Designing a helical minibinder against a MarR-type protein

How can a small protein cover a surface where oily side chains lie beside charged ones? It must bury the nonpolar patches while leaving polar groups with partners or access to water. That is the problem posed by this HTH marR-type domain-containing protein from Butyricicoccus. The structures and effects described here all come from computational prediction, not measurement.

Target sequence: MIHPIGVIRRGEQSFVRERLKEYDLVPVEAFALRMIASLDGCNQDTLCTRLEIDKGRVAKLLAGLENAGQITRTVNENNKREKLVRLTERGQEALQYVNETLDEWNHMCMQGFTEEEWTQFFTFLHRIADNVAHSRKEGWPKL

Starting binder, 63 residues in three helices: MISEKEAVRIVYLNDIFSELSGYLIDEEYIKYTIRRIFKKYGFSEELAEKAIKEALEIFRKYQ

Co-folded model of the target and the binder:
């Protein structure tokens, strides 16, 4: 049985790993840079939630990024037990390459489809989402 | 030069790929992605903010 969702997911991870190898970044680090960039001061708990990894793995990930000079960690003046994570100038440069890599991936995935085909794809995906949301609102169906 | 419709498609696929990798998407990530892509392709901040409003409306529908 063909599993196209898994093919897409594993393909993206493989592509990103190959392209970012020269920069000593792995896929979870690339997405971490994006998550940090999307916020003005990001804490470790937020990264655990967004990346769906435990605190130990986030701590190791952040230590690696900090050692590479890509982030800083500063004390949150409003909660001194917490550190806020921000990108450095070097981190912004790495993020630019990450974004170019993921945009290249997206462009490759979009090849060979018409506008009508993309419209229909998103329509079907939203129809599935609508069915789920409707069912949830009314209570899950019984056997 | 791409159209606004093409830019929205690129944003949508970017978010789908993030979710397929198991990453959680929230409103701040949606705003960041739209602003980045619209700026990259030369669309105004006004168009980006309009697209953000529409995207968040849809996102909140499923929350």
């Amino acid at each position: 049985m063909i599993h196209p969702i898994g093919v897409i997911r594993r393909g993206e991870q493989s592509f990103v790993r190959e392209r970012l190898k020269e920069y000593d970044l792995v896929p979870v680090e690339a997405f971490a840079l994006r998550m940090i960039a999307s916020l003005d001061g990001c804490n470790q708990d937020t990264l655990c939630t967004r990346l769906e990894i435990d605190k130990g793995r986030v701590a190791k990930l952040l230590a690696g990024l900090e050692n590479a000079g890509q982030i800083t960690r500063t004390v949150n003046e409003n909660n001194k037990r917490e550190k806020l994570v921000r990108l450095t100038e070097r981190g912004q440069e790495a993020l630019q390459y990450v974004n170019e890599t993921l945009d290249e991936w997206n462009h490759m995935c979009m090849q060979g489809f018409t506008e009508e085909e993309w419209t229909q794809f998103f329509t079907f995906l939203h129809r599935i989402a609508d069915n789920v949301a409707h069912s949830r609102k009314e209570g899950w169906p019984k056997l | 030069m791409i159209s606004e419709k093409e830019a929205v498609r690129i944003v949508y696929l970017n978010d789908i790929f993030s979710e397929l990798s198991g990453y959680l998407i929230d409103e701040e990530y949606i705003k960041y992605t739209i602003r980045r892509i619209f700026k990259k392709y030369g669309f105004s901040e006004e168009l980006a903010e309009k697209a953000i409003k529409e995207a968040l409306e849809i996102f909140r529908k499923y929350q």

Each design makes changes to the baseline, the best binder up to that point. The changes come in pairs, so an outcome belongs to both together.

What happens with N14E/E28H, in the binder's first and second helices? The design ranks about level with the baseline, and neither change is kept. At position 14, a hydrogen bond to target R34 becomes a salt bridge, but the new carboxylate also sits near target D103, so attraction and repulsion may cancel. H28 adds target S38 to the contact with L39.

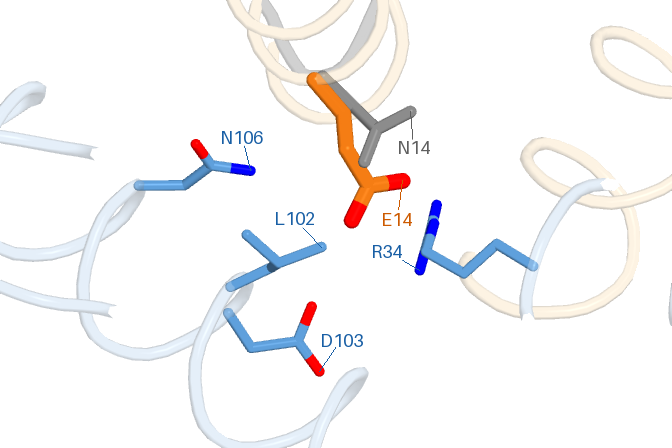
N14E near target R34, D103 and N106, with the old side chain in gray, the new one in orange and target residues in blue. In every panel, a dashed line is a polar contact in that particular model; the text counts only contacts that most of the models share.

How does I16F/I58Q fare? It scores above the baseline and replaces it. In the first helix, I16 only grazes target F121, F122 and L125, whereas F16 packs against all three. Q58, in the third helix, gives up a faint contact with target H126. The ring filling a hydrophobic patch is the likelier source of the gain, which comes despite the loss of binder K61's salt bridge to target D130.

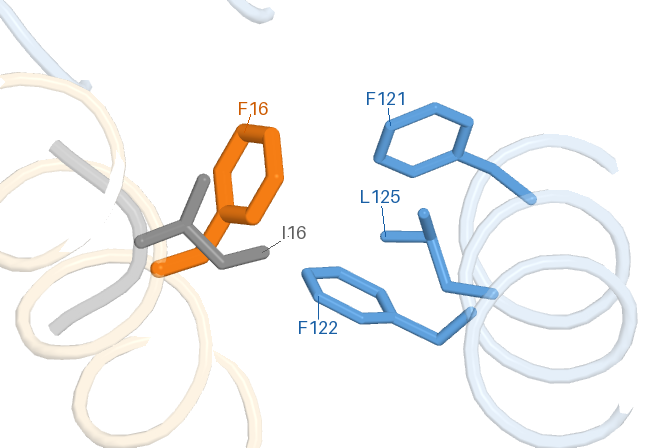
I16F with target F121, F122 and L125.

What follows from F17L/Y23L? Predicted affinity decreases. In the first helix, F17 lies against target I8, N106, C109 and M110, but leucine reaches only N106 and C109. In the following loop, Y23 covers target F31, M35 and L51, and leucine keeps just M35. Both replacements are hydrophobic, but they seem too small to span these surfaces.

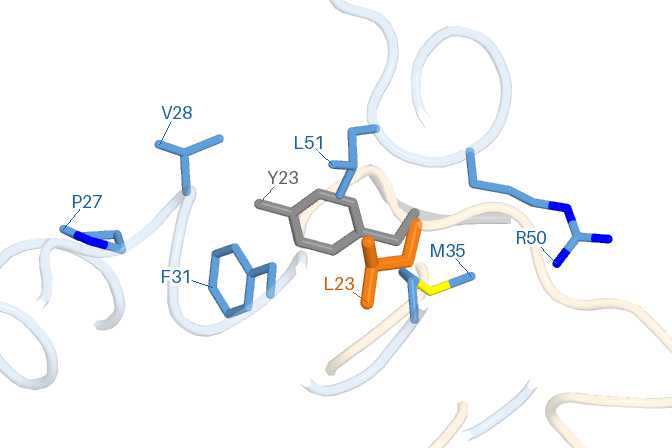
Y23L with target F31, M35 and L51.

Where does L13A/Y32Q rank? Worse than the baseline. Shortening first-helix L13 trades contacts with target M110 and F122 for one with W118. In the second helix, Y32 rests on target A37 and S38 and hydrogen bonds to N99, while glutamine retains only S38. Lost packing at either position could account for the drop.

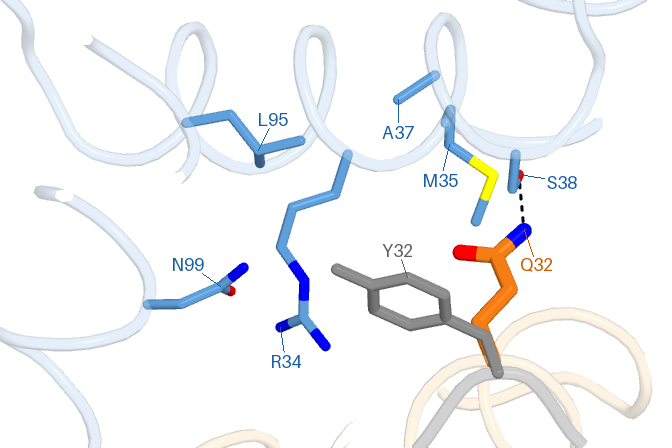
Y32Q with target A37, S38 and N99.

What does Y12Q/E28P do? Predicted affinity increases, and both changes join the baseline. First-helix Y12 hardly reaches target F122 in the preceding baseline, while Q12 packs against it. P28 touches target S38 as well as L39, and binder D26 now leans on target R50. Proline often suits the start of a helix and may steady this one, since histidine's similar contacts came with no gain.

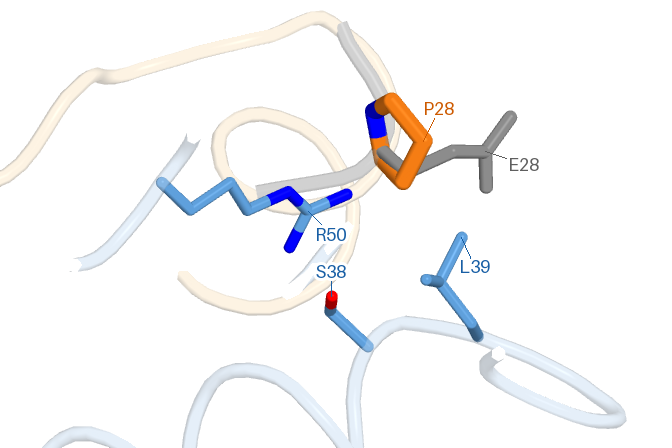
E28P with target S38, L39 and R50.

What is the effect of L20F/P28A? This design scores below the baseline. Late in the first helix, F20 keeps leucine's contacts with target I5 and I8 and its backbone hydrogen bond to target R9, and adds packing on that arginine. A28 loses target S38. Giving up proline's contact and rigidity may be the cost, although the larger ring at 20 could also fit less well.

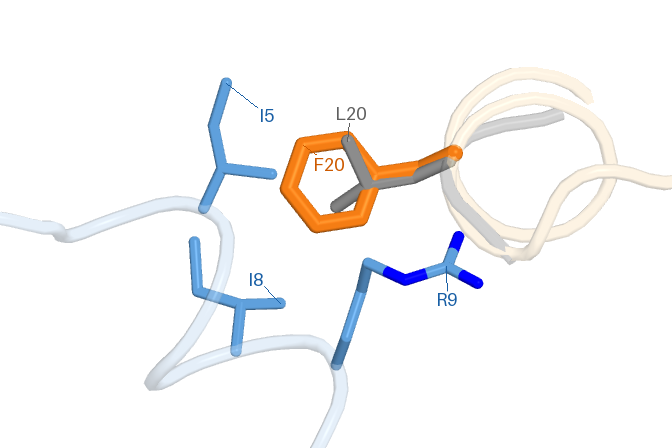
L20F with target I5, I8 and R9.

How does Y29S/Y62F compare? It ranks worse. Second-helix Y29 packs on target R34 and hydrogen bonds to it, while serine merely brushes S38. At the end of the third helix, F62 lacks the hydroxyl that bonds to target D130 and keeps only A133. Binder L24 also loses its backbone hydrogen bond to target R50. Several small losses plausibly add up.

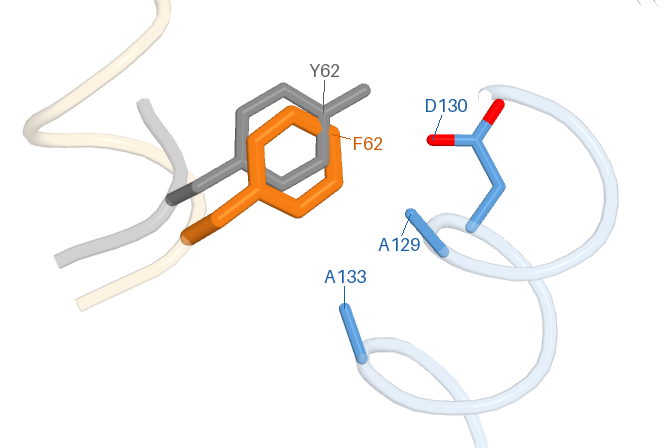
Y62F with target A129, D130 and A133.

What comes of G22Q/P28V? It scores far below the baseline, and the model cannot place the binder with confidence. In the baseline, loop residue G22 lies lightly against target R9, R50 and E52, and P28 packs on S38 and L39. Glycine allows turns that other residues resist, so the loop may be distorted, but there are no reliable new contacts to confirm this.

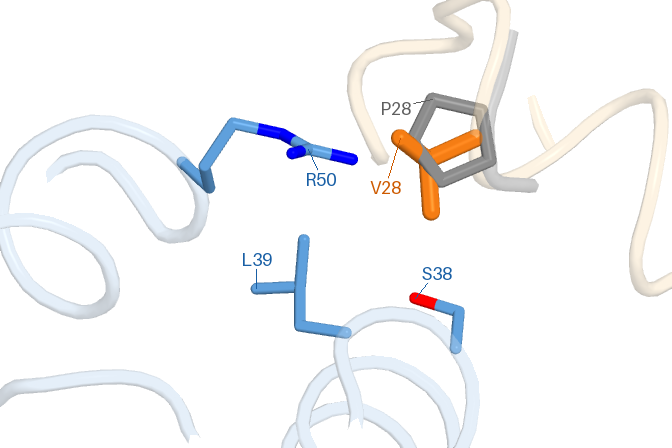
P28V with target S38, L39 and R50.

What about R36N/K40Y, both in the second helix? Predicted affinity decreases. R36 and K40 each form a salt bridge with target D103. N36 instead hydrogen bonds to target N99, and Y40 scarcely reaches D103. Binder Y41 picks up a hydrogen bond to that aspartate, and the positive charge near target R34 is gone, but these gains apparently do not repay two lost salt bridges.

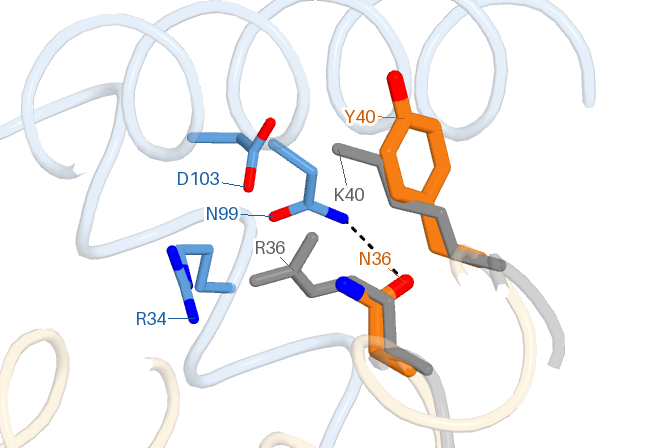
R36N/K40Y with target R34, N99 and D103.

How does L13E/S18I, in the first helix, turn out? It ranks far worse, with no dependable binding arrangement predicted. In the baseline, L13 packs on target N106 and M110, while S18 just skims F31 and R34. Burying a carboxylate in leucine's largely nonpolar surroundings would be costly, which makes E13 a likely cause, though crowding by I18 remains possible.

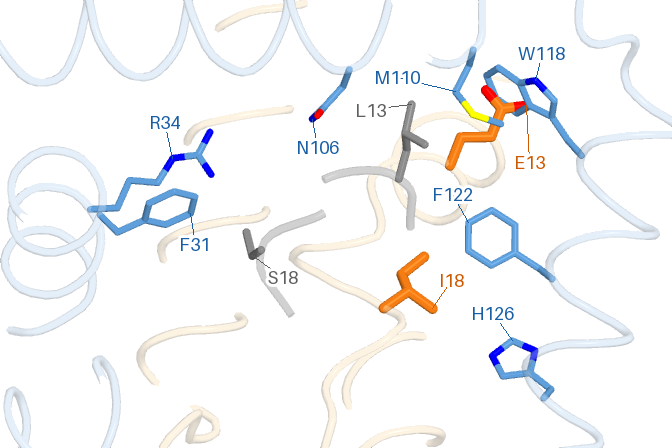
L13E/S18I laid onto the baseline's pose, with target F31, R34, N106 and M110.

Where does S21Y/Y62W land? Below the baseline. At the end of the first helix, Y21 exchanges serine's hydrogen bond to target E12 for packing on E12, Q13, P27 and F31. W62 still bonds to target D130 and spreads over H126, A129 and A133. Binder L20 and L24 lose target I5 and T49, respectively, so the added bulk may displace neighbors.

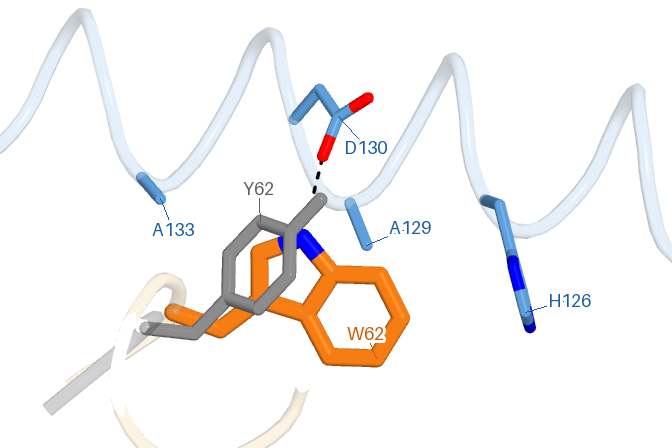
Y62W with target H126, A129, D130 and A133.

What results from R9A/S18Y in the first helix? Predicted affinity decreases. The binder's R9 forms a salt bridge with target E115 and packs on W118, and alanine keeps only the W118 contact. Y18 gains packing on target F31, but binder P28 and Y29 lose packing on target S38 and R34. Both the missing charge and a nudge to the second helix may contribute.

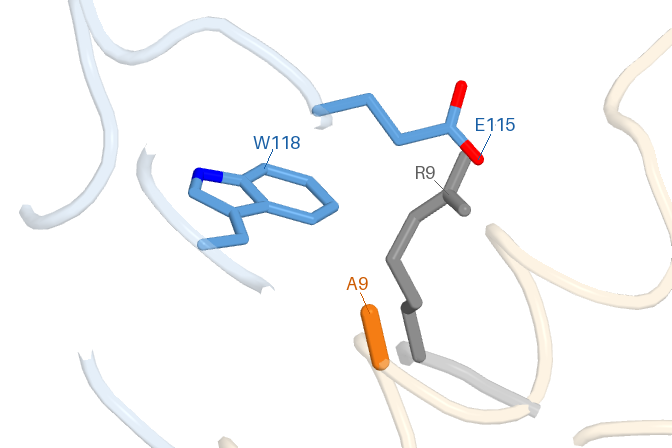
R9A with target E115 and W118.

How does F17W/S21A rank? Worse than the baseline. W17 retains target I8, N106 and C109, adds W105 and hydrogen bonds to N106. A21, however, has no hydroxyl to offer target E12. Both replacements of S21 lose that bond and appear in lower-ranked designs, which suggests it matters, though tryptophan may also be too large here.

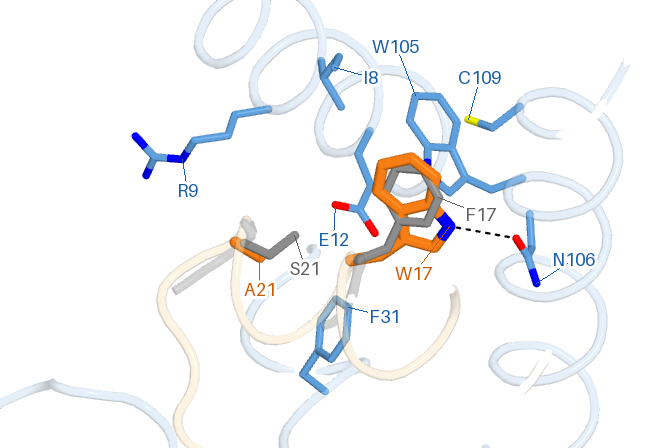
F17W/S21A with target I8, E12, W105, N106 and C109.

What happens with S18M/Y23D? The design scores below the baseline. M18 packs on target R34 and D23 forms a salt bridge with it, but the tyrosine's cover of target F31, M35 and L51 disappears. Binder L24 also loses its backbone bond to target R50. An exposed ion pair is probably a poor exchange for a ring on a hydrophobic patch.

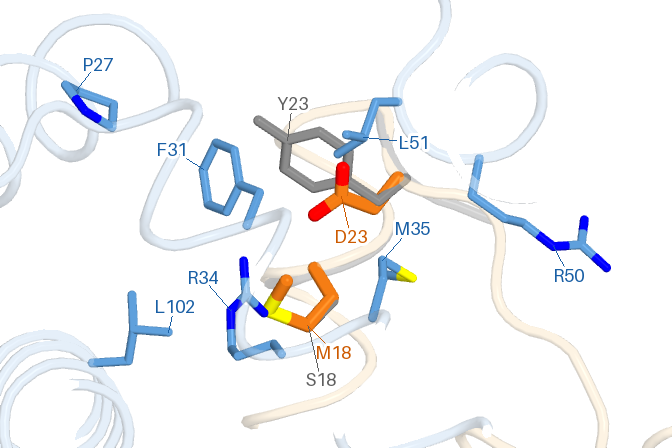
S18M/Y23D with target F31, R34, M35 and L51.

What does L13I/F17Y bring? A decrease in predicted affinity. Both residues keep their earlier partners, with I13 adding target W118 and Y17 adding W105, while binder Y23 shifts from target M35 to V28. These contacts do not explain the drop. One possibility is that the new hydroxyl at 17 is buried without a partner.

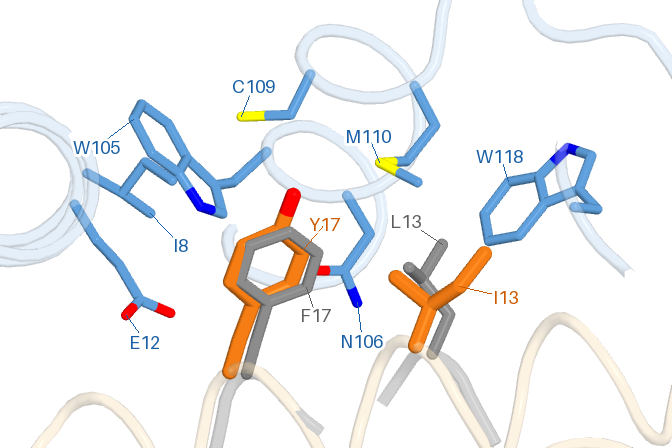
L13I/F17Y with target I8, W105, N106, M110 and W118.

How does L13V/Y29M fare? It scores above the baseline and takes its place. V13 keeps target N106 and M110 and adds W118, which binder Q12 and F16 now reach too, Q12 with a hydrogen bond. M29 gives up the hydrogen bond to target R34 but packs along R34, M35 and S38. Closer nonpolar fit seems to outweigh the losses, including binder F16's contact with target F122 and binder L24's backbone bond to target R50.

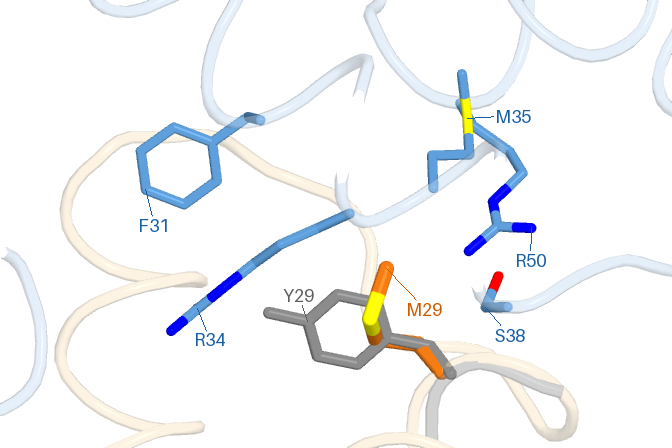
Y29M with target R34, M35 and S38.

The best design overall therefore carries Y12Q/L13V/I16F/E28P/Y29M/I58Q. It ranks far better than the starting binder, and its interface is predicted with confidence.

Final sequence: MISEKEAVRIVQVNDFFSELSGYLIDEPMIKYTIRRIFKKYGFSEELAEKAIKEALEQFRKYQ

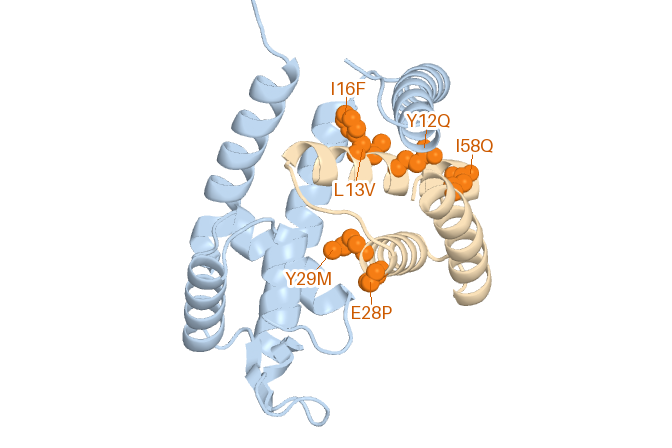
The whole final complex, with the target in pale blue, the binder in pale orange and side chains that differ from the start as orange spheres.

What, then, does this target want? The predictions favor a hydrophobic face on the binder's first helix: valine at 13 against target M110 and W118, phenylalanine at 16 against W118, F121 and L125, phenylalanine at 17 against I8, C109 and M110, and leucine at 20 against I5 and I8, with glutamine alongside at 12. Beyond that helix, they favor glycine at 22, tyrosine at 23 on target F31 and L51, proline at 28, methionine at 29 along target R34 and M35, and tyrosine at 32 reaching target N99.

Around this core, the preferred designs keep positive residues at binder positions 5 and 9 near target E115 and at 36 and 40 near D103, along with hydroxyls at 21 for target E12 and at 62 for D130. Because the changes are paired, each preference is an inference. The predictions argue against charge at 13 or 23, larger residues at 18, 21 or 22, and replacing F17, even with another aromatic. Extra contacts are not enough to earn a better rank, particularly when they displace a hydrogen bond or a well-seated neighbor.